Q: The site on this predicted transport protein from Streptomyces mixes charged side chains, exposed backbone and nonpolar patches. How can a binder make up for the water it displaces from such a varied surface?

The target sequence is: MRLRHRSRSSESAEHLKELYADLDELLLSHRDVLKEPQLHYVAYRRIMNVATVRVQPRNRLLVVNLRLDPETVELREGFSRDMRGLGALGIRHGVEVRIGSREDLEQAADLIQRSVEAA

The starting minibinder, 75 residues long, is: SKEEYEELVEEIRELIAEAKATGDDDVKLEIDNKLDELLDVIMEAEEEDKEEWERVFLELYKEYAGEEFKEIAQN

Co-folded model of the target and the binder:
Amino acid sequence: MRLRHRSRSSESAEHLKELYADLDELLLSHRDVLKEPQLHYVAYRRIMNVATVRVQPRNRLLVVNLRLDPETVELREGFSRDMRGLGALGIRHGVEVRIGSREDLEQAADLIQRSVEAA
Amino acid sequence: SKEEYEELVEEIRELIAEAKATGDDDVKLEIDNKLDELLDVIMEAEEEDKEEWERVFLELYKEYAGEEFKEIAQN
């Protein structure tokens, strides 16, 4: 049997499930952070949203919006970018972070902590 | 611009229809990328348009990735 499109779709979903479980655990490890699933993303909040999570399944990415001032973050092409507020994505002024690997998640951990602490 | 927005939305709808008809993973990857581009266009939109354009983005995203999102994020 050739490993083609069918294998790749199944592997992509499994990869993202594992990565999401790690991200969810990291976010919920912070004090007073609550998870609020929405129709198209998951919100994590204290008084206000500190993170919202969606997926890009074919790029094999979790896409996370964090409530951070982009001017205070060293933005890195391919990993993080300045993201003007989009009310429908739950955070109006922030930084978008792309997480496709455990290494990316580890690099995002400090940014996540900053967003939580500012809330 | 409004012209950029309208062209991009139409292109994304066509790509979604093609992905449903063929199951082509390269088409699906292009949808991922075009949805990112749509967000860039929406961020530069006039304030009076942003709410509607964001709603359209969410509907396209749901149509394209809603089942995978639920599978990934709900268990």

A: In general, buried polar groups need new partners, and nonpolar patches need a close fit. This binder meets the site with its second and third helices. Every structure and outcome here is computed, and none is confirmed by experiment.

Q: Each trial alters the working design, meaning the best binder so far. Should I expect methionine in place of Phe57 to leave binding intact, or change it?

A: Change it, for the worse, the prediction says. Phe57, on the third helix, only grazes the target's Leu89, yet with methionine the binder has no reliable placement. So light a contact doesn't explain the loss, though the ring may support the binder's own fold. Phe57 stays.

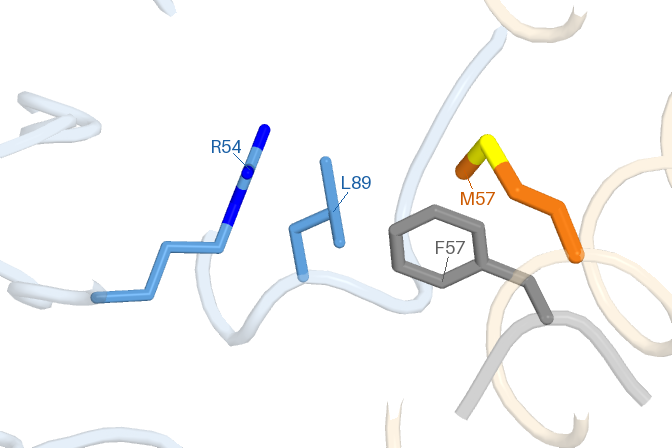
Methionine in place of Phe57 near target Arg54 and Leu89, with the old side chain gray, the new one orange and target residues blue. Only one of the repeated predictions is pictured each time, with dashes for its possible hydrogen bonds; the description keeps to bonds found in a majority of the models.

Q: What do threonine in place of Asp25 and serine in place of Phe69 do to affinity?

A: They lower predicted affinity sharply. Asp25, on the second helix, forms a salt bridge with the target's Arg58, while Phe69, on the third, lies against target Leu39, His40, Tyr41 and Val42. The variant's position is uncertain. Losing the charge, the ring or both could be responsible, and neither replacement is kept.

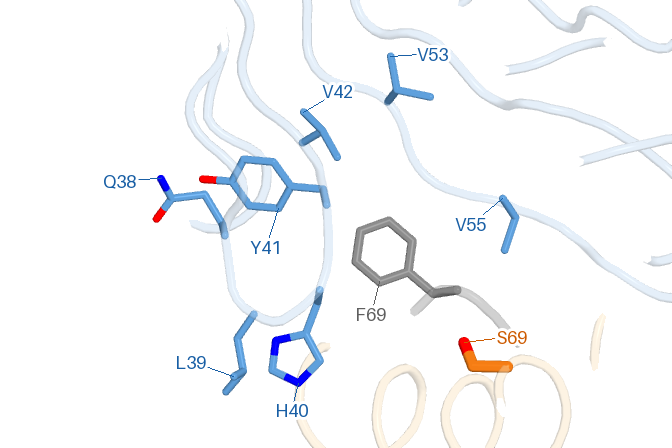
Serine in place of Phe69, overlaid on the earlier pose beside target Leu39, His40, Tyr41 and Val42.

Q: Does phenylalanine in place of Tyr61, with aspartate in place of Glu71, sacrifice binding strength?

A: Yes, predicted strength is sacrificed. Both sit on the third helix. Phenylalanine still meets the target's His40 and rests on its Val55, but lacks the hydroxyl that hydrogen bonds to that valine's backbone. The shorter aspartate keeps the salt bridge to target Lys17 without lying along it. Either loss may matter, despite new contacts from binder Phe57 and Lys62, and the pair is dropped.

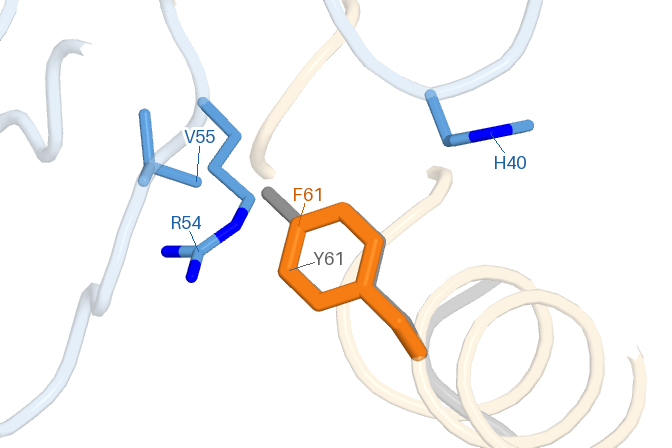
Phenylalanine in place of Tyr61, with target His40, Arg54 and Val55.

Q: How would histidine in place of Asp32 and aspartate in place of Glu44 change the interaction?

A: They would weaken it greatly, as modelled. On the second helix, Asp32 touches the target's Gln56 and Arg58 and hydrogen bonds to the backbone of its Arg58 and Asn59, whereas Glu44 has no lasting target contact. No dependable complex emerges, and both are discarded. Position 32 is the likelier cause, though this trial doesn't isolate it.

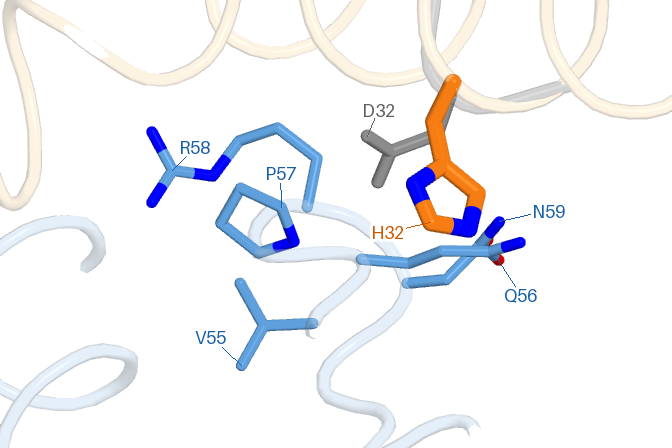
Histidine in place of Asp32, overlaid on the earlier pose beside target Gln56, Pro57, Arg58 and Asn59.

Q: Should I expect leucine in place of Asp32, alone, to leave binding intact?

A: No, expect a large change for the worse. Leucine is similar in size to aspartate, but its side chain cannot hydrogen bond, and the binder again has no clear seat. The target's backbone at Arg58 and Asn59 probably needs a good acceptor such as a carboxylate. The working design is unchanged.

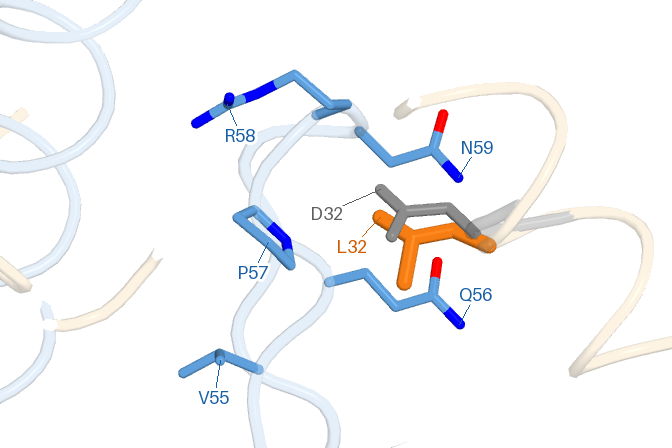
Leucine in place of Asp32, superimposed on the earlier pose with target Val55 through Asn59.

Q: What do phenylalanine in place of Leu58 and leucine in place of Ala73 do to affinity?

A: They raise predicted affinity. Both enlarge nonpolar side chains on the third helix. Phe58 retains contact with the target's His40 and Ala88 and adds its Leu89. Where Ala73 reaches only target Tyr20, leucine also reaches Val42, Val53, Arg54 and Val55. Burying more nonpolar surface plausibly helps, though the credit can't be divided. Both enter the working design.

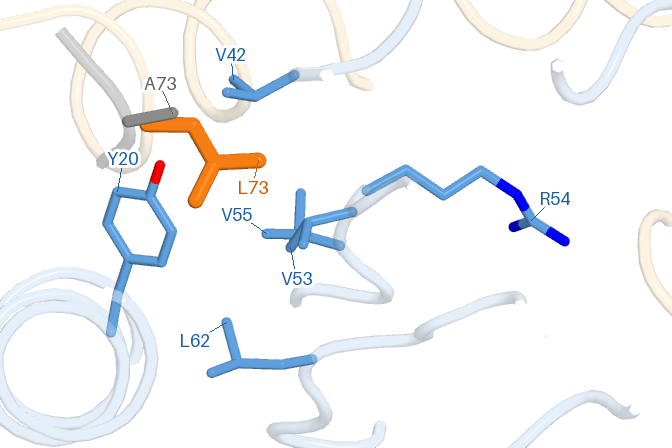
Leucine in place of Ala73, among target Tyr20, Val42, Val53, Arg54 and Val55.

Q: Does valine in place of Ala65 sacrifice binding strength?

A: Yes, computed strength falls. Ala65, on the third helix, just brushes the target's Pro57. Valine makes fuller contact there, but binder Leu39 leaves target Leu89, binder Ile72 leaves target Lys17, and binder Gln74 loses its hydrogen bond to the target's Gln38 backbone. The branched side chain may nudge the partners out of alignment, so alanine stays.

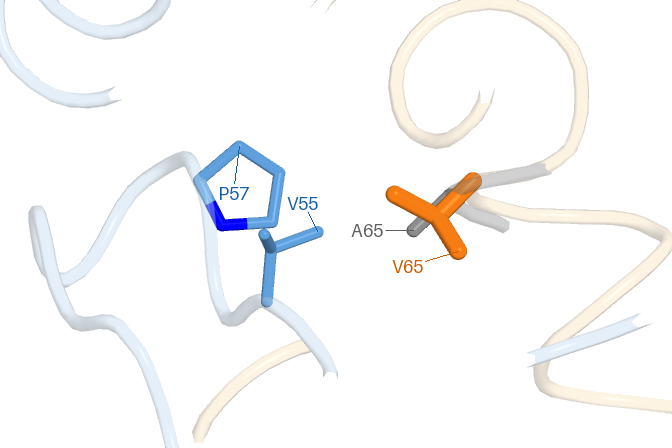
Valine in place of Ala65, beside target Val55 and Pro57.

Q: How would alanine in place of Glu10 and lysine in place of Met43 change the interaction?

A: They are predicted to strengthen it. Position 10, on the first helix, has no consistent target contact either way. On the second helix, lysine preserves methionine's contacts with target Met83 and Leu86 and adds a hydrogen bond to the target's Asp82 backbone. A long hydrocarbon stem with an amine tip seems to suit this loop, although alanine could contribute by steadying its helix. Both are carried forward.

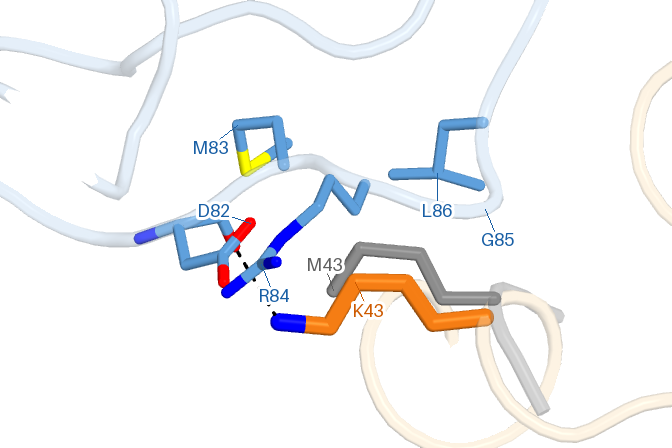
Lysine in place of Met43, along the target loop from Asp82 to Leu86.

Q: Should I expect glycine in place of Asp36 and leucine in place of Lys62 to leave binding intact, or change it?

A: Expect it to change, much for the worse. Asp36, on the second helix, hydrogen bonds to the target's Gln56 and forms salt bridges with its Arg81 and Arg98, despite target Glu96 nearby. Lys62, on the third, leans on target His40. The variant can't be placed with confidence. Glycine removes the charge and may loosen the helix, but leucine could share the blame. Neither is kept.

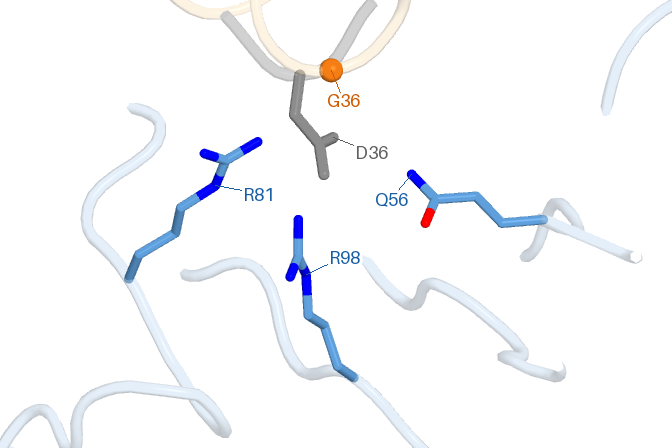
Glycine in place of Asp36, with target Gln56, Arg81 and Arg98.

Q: What does glutamate in place of Asp32 do to affinity?

A: It raises predicted affinity greatly. Glutamate keeps the hydrogen bonds to the backbone of target Arg58 and Asn59, adds one to the Asn59 side chain, and now touches target Pro57, which binder Ala65 gives up. Set beside histidine and leucine, this suggests that the loop favors a carboxylate, and that an extra methylene positions it better. Glu32 joins the working design.

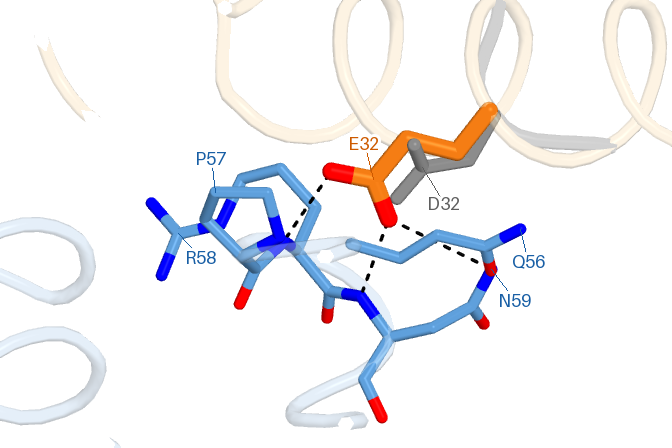
Glutamate in place of Asp32, with target Gln56, Pro57, Arg58 and Asn59.

Q: Does tyrosine in place of Phe69 sacrifice binding strength?

A: Yes, modelled strength drops. Phenylalanine sits against the target's His40, Tyr41 and Val42, while tyrosine merely skims its Val55. Binder Ile72 gains target Pro57, but binder Leu73 loses target Arg54, and binder Gln74 parts from target Pro37 and Gln38. There may be no room or partner for the hydroxyl. Phenylalanine remains.

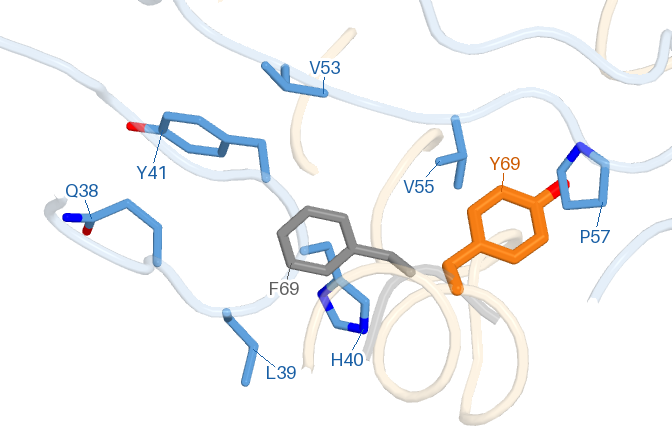
Tyrosine in place of Phe69, near target Gln38, His40, Tyr41 and Val55.

Q: How would proline in place of Lys62 change the interaction?

A: It would weaken it, according to the prediction. Both residues touch the target's His40, so the contacts offer no explanation. Proline lacks the backbone hydrogen that helices rely on and may distort the third helix. Lysine is retained.

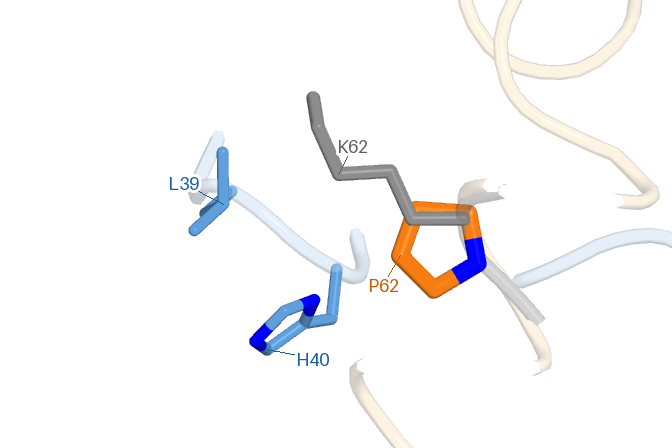
Proline in place of Lys62, beside target Leu39 and His40.

Q: Should I expect tryptophan in place of Asp36 and tyrosine in place of Lys43 to leave binding intact?

A: No, predicted binding is far worse, and no trustworthy arrangement appears. Bulky, neutral tryptophan cannot reproduce the salt bridges to target Arg81 and Arg98, and tyrosine may miss lysine's bond to the target's Asp82 backbone. Both trials that remove Asp36 fare badly, which suggests its charge matters, though neither isolates it. The pair is dropped.

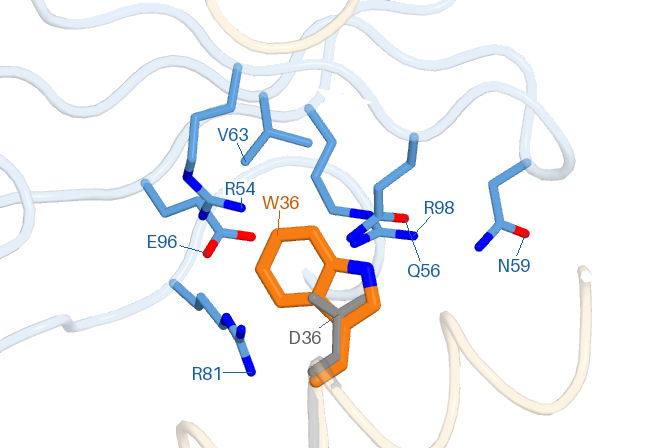
Tryptophan in place of Asp36, overlaid on the earlier pose near target Gln56, Arg81, Glu96 and Arg98.

Q: What do leucine in place of Lys50 and leucine in place of Ile72 do to affinity?

A: They lower computed affinity. Early in the third helix, Lys50 hydrogen bonds to the target's Gly85 backbone, whereas leucine makes only glancing contact with its Arg92. Near the other end, Leu72 trades target Leu16 for Pro57. Binder Tyr61 and Phe69 gain contacts, but binder Glu71 loses its salt bridge to target Lys17, and binder Ile42 leaves target Leu86. The missing amine or the shifted branching could be responsible, and neither replacement stays.

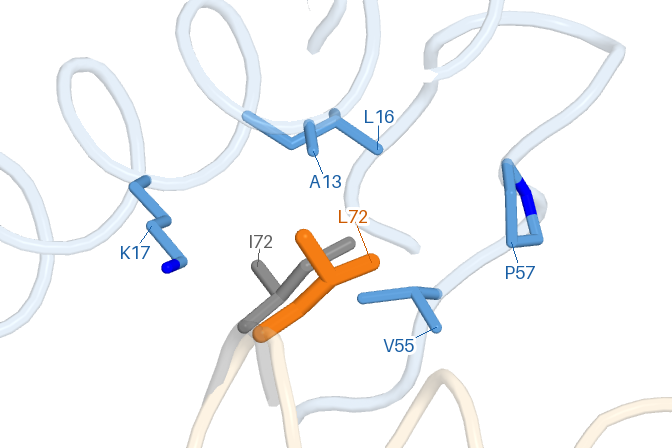
Leucine in place of Ile72, with target Ala13, Leu16, Lys17, Val55 and Pro57.

Q: Does glutamate in place of Leu29, with threonine in place of Phe58, sacrifice binding strength?

A: No, predicted strength is roughly preserved. On the second helix, Glu29 stays against the target's Arg58, leaves its Asn59 and forms a salt bridge with its Arg8. The smaller Thr58 keeps target His40 but loses Ala88 and Leu89, while binder Glu54, Phe57 and Tyr61 pick up contacts nearby. Gains and losses may cancel, and the working design stands.

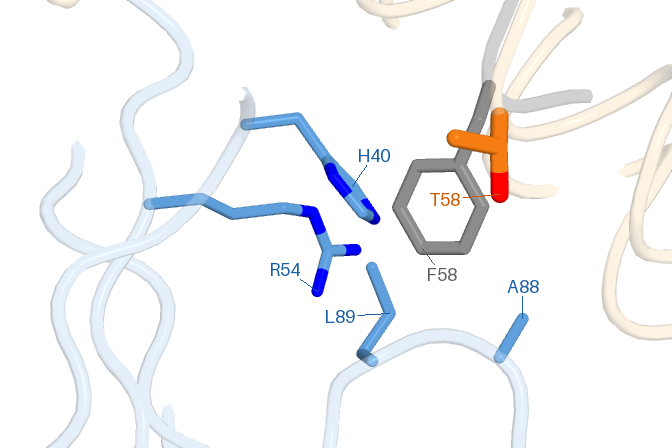
Threonine in place of Phe58, near target His40, Arg54, Ala88 and Leu89.

Q: How would glutamate in place of Asp26 change the interaction?

A: It likely wouldn't, going by the prediction. The charge is the same, and neither residue holds a contact with the target from this spot on the second helix. Asp26 stays.

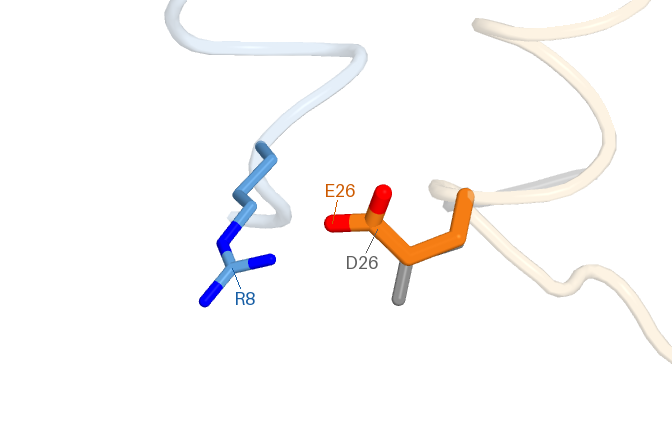
Glutamate in place of Asp26, with target Arg8.

Q: Which design comes out best overall?

A: The one carrying Ala10, Glu32, Lys43, Phe58 and Leu73. It is predicted to bind far better than the start, with a confidently modelled interface.

Its sequence is: SKEEYEELVAEIRELIAEAKATGDDDVKLEIENKLDELLDVIKEAEEEDKEEWERVFFELYKEYAGEEFKEILQN

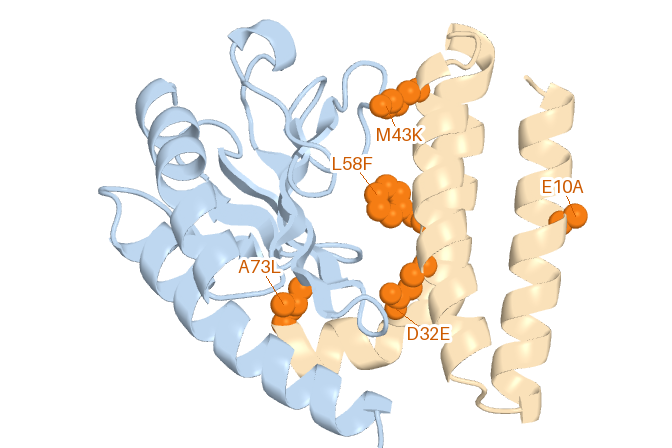
The whole final complex, with the target pale blue, the binder pale orange and the side chains that differ from the start as orange spheres.

Q: So what does this target want from a binder?

A: On the second helix, the predictions favor carboxylates. The clearest case is glutamate at 32, facing the target's Arg58 and Asn59. Paired replacements also support Asp36 against target Arg81 and Arg98, and lysine at 43 reaching the target's Asp82 backbone.

On the third helix, they favor closely fitted nonpolar side chains, notably phenylalanine at 69 and a small alanine at 65. Isoleucine at 72, leucine at 73 and a hydrogen-bonding tyrosine at 61 look useful too, though that evidence also comes from pairs. Position 58 appears more tolerant.

They disfavor giving up the acid at 32 or 36, adding a hydroxyl at 69, and placing methionine at 57, proline at 62 or valine at 65.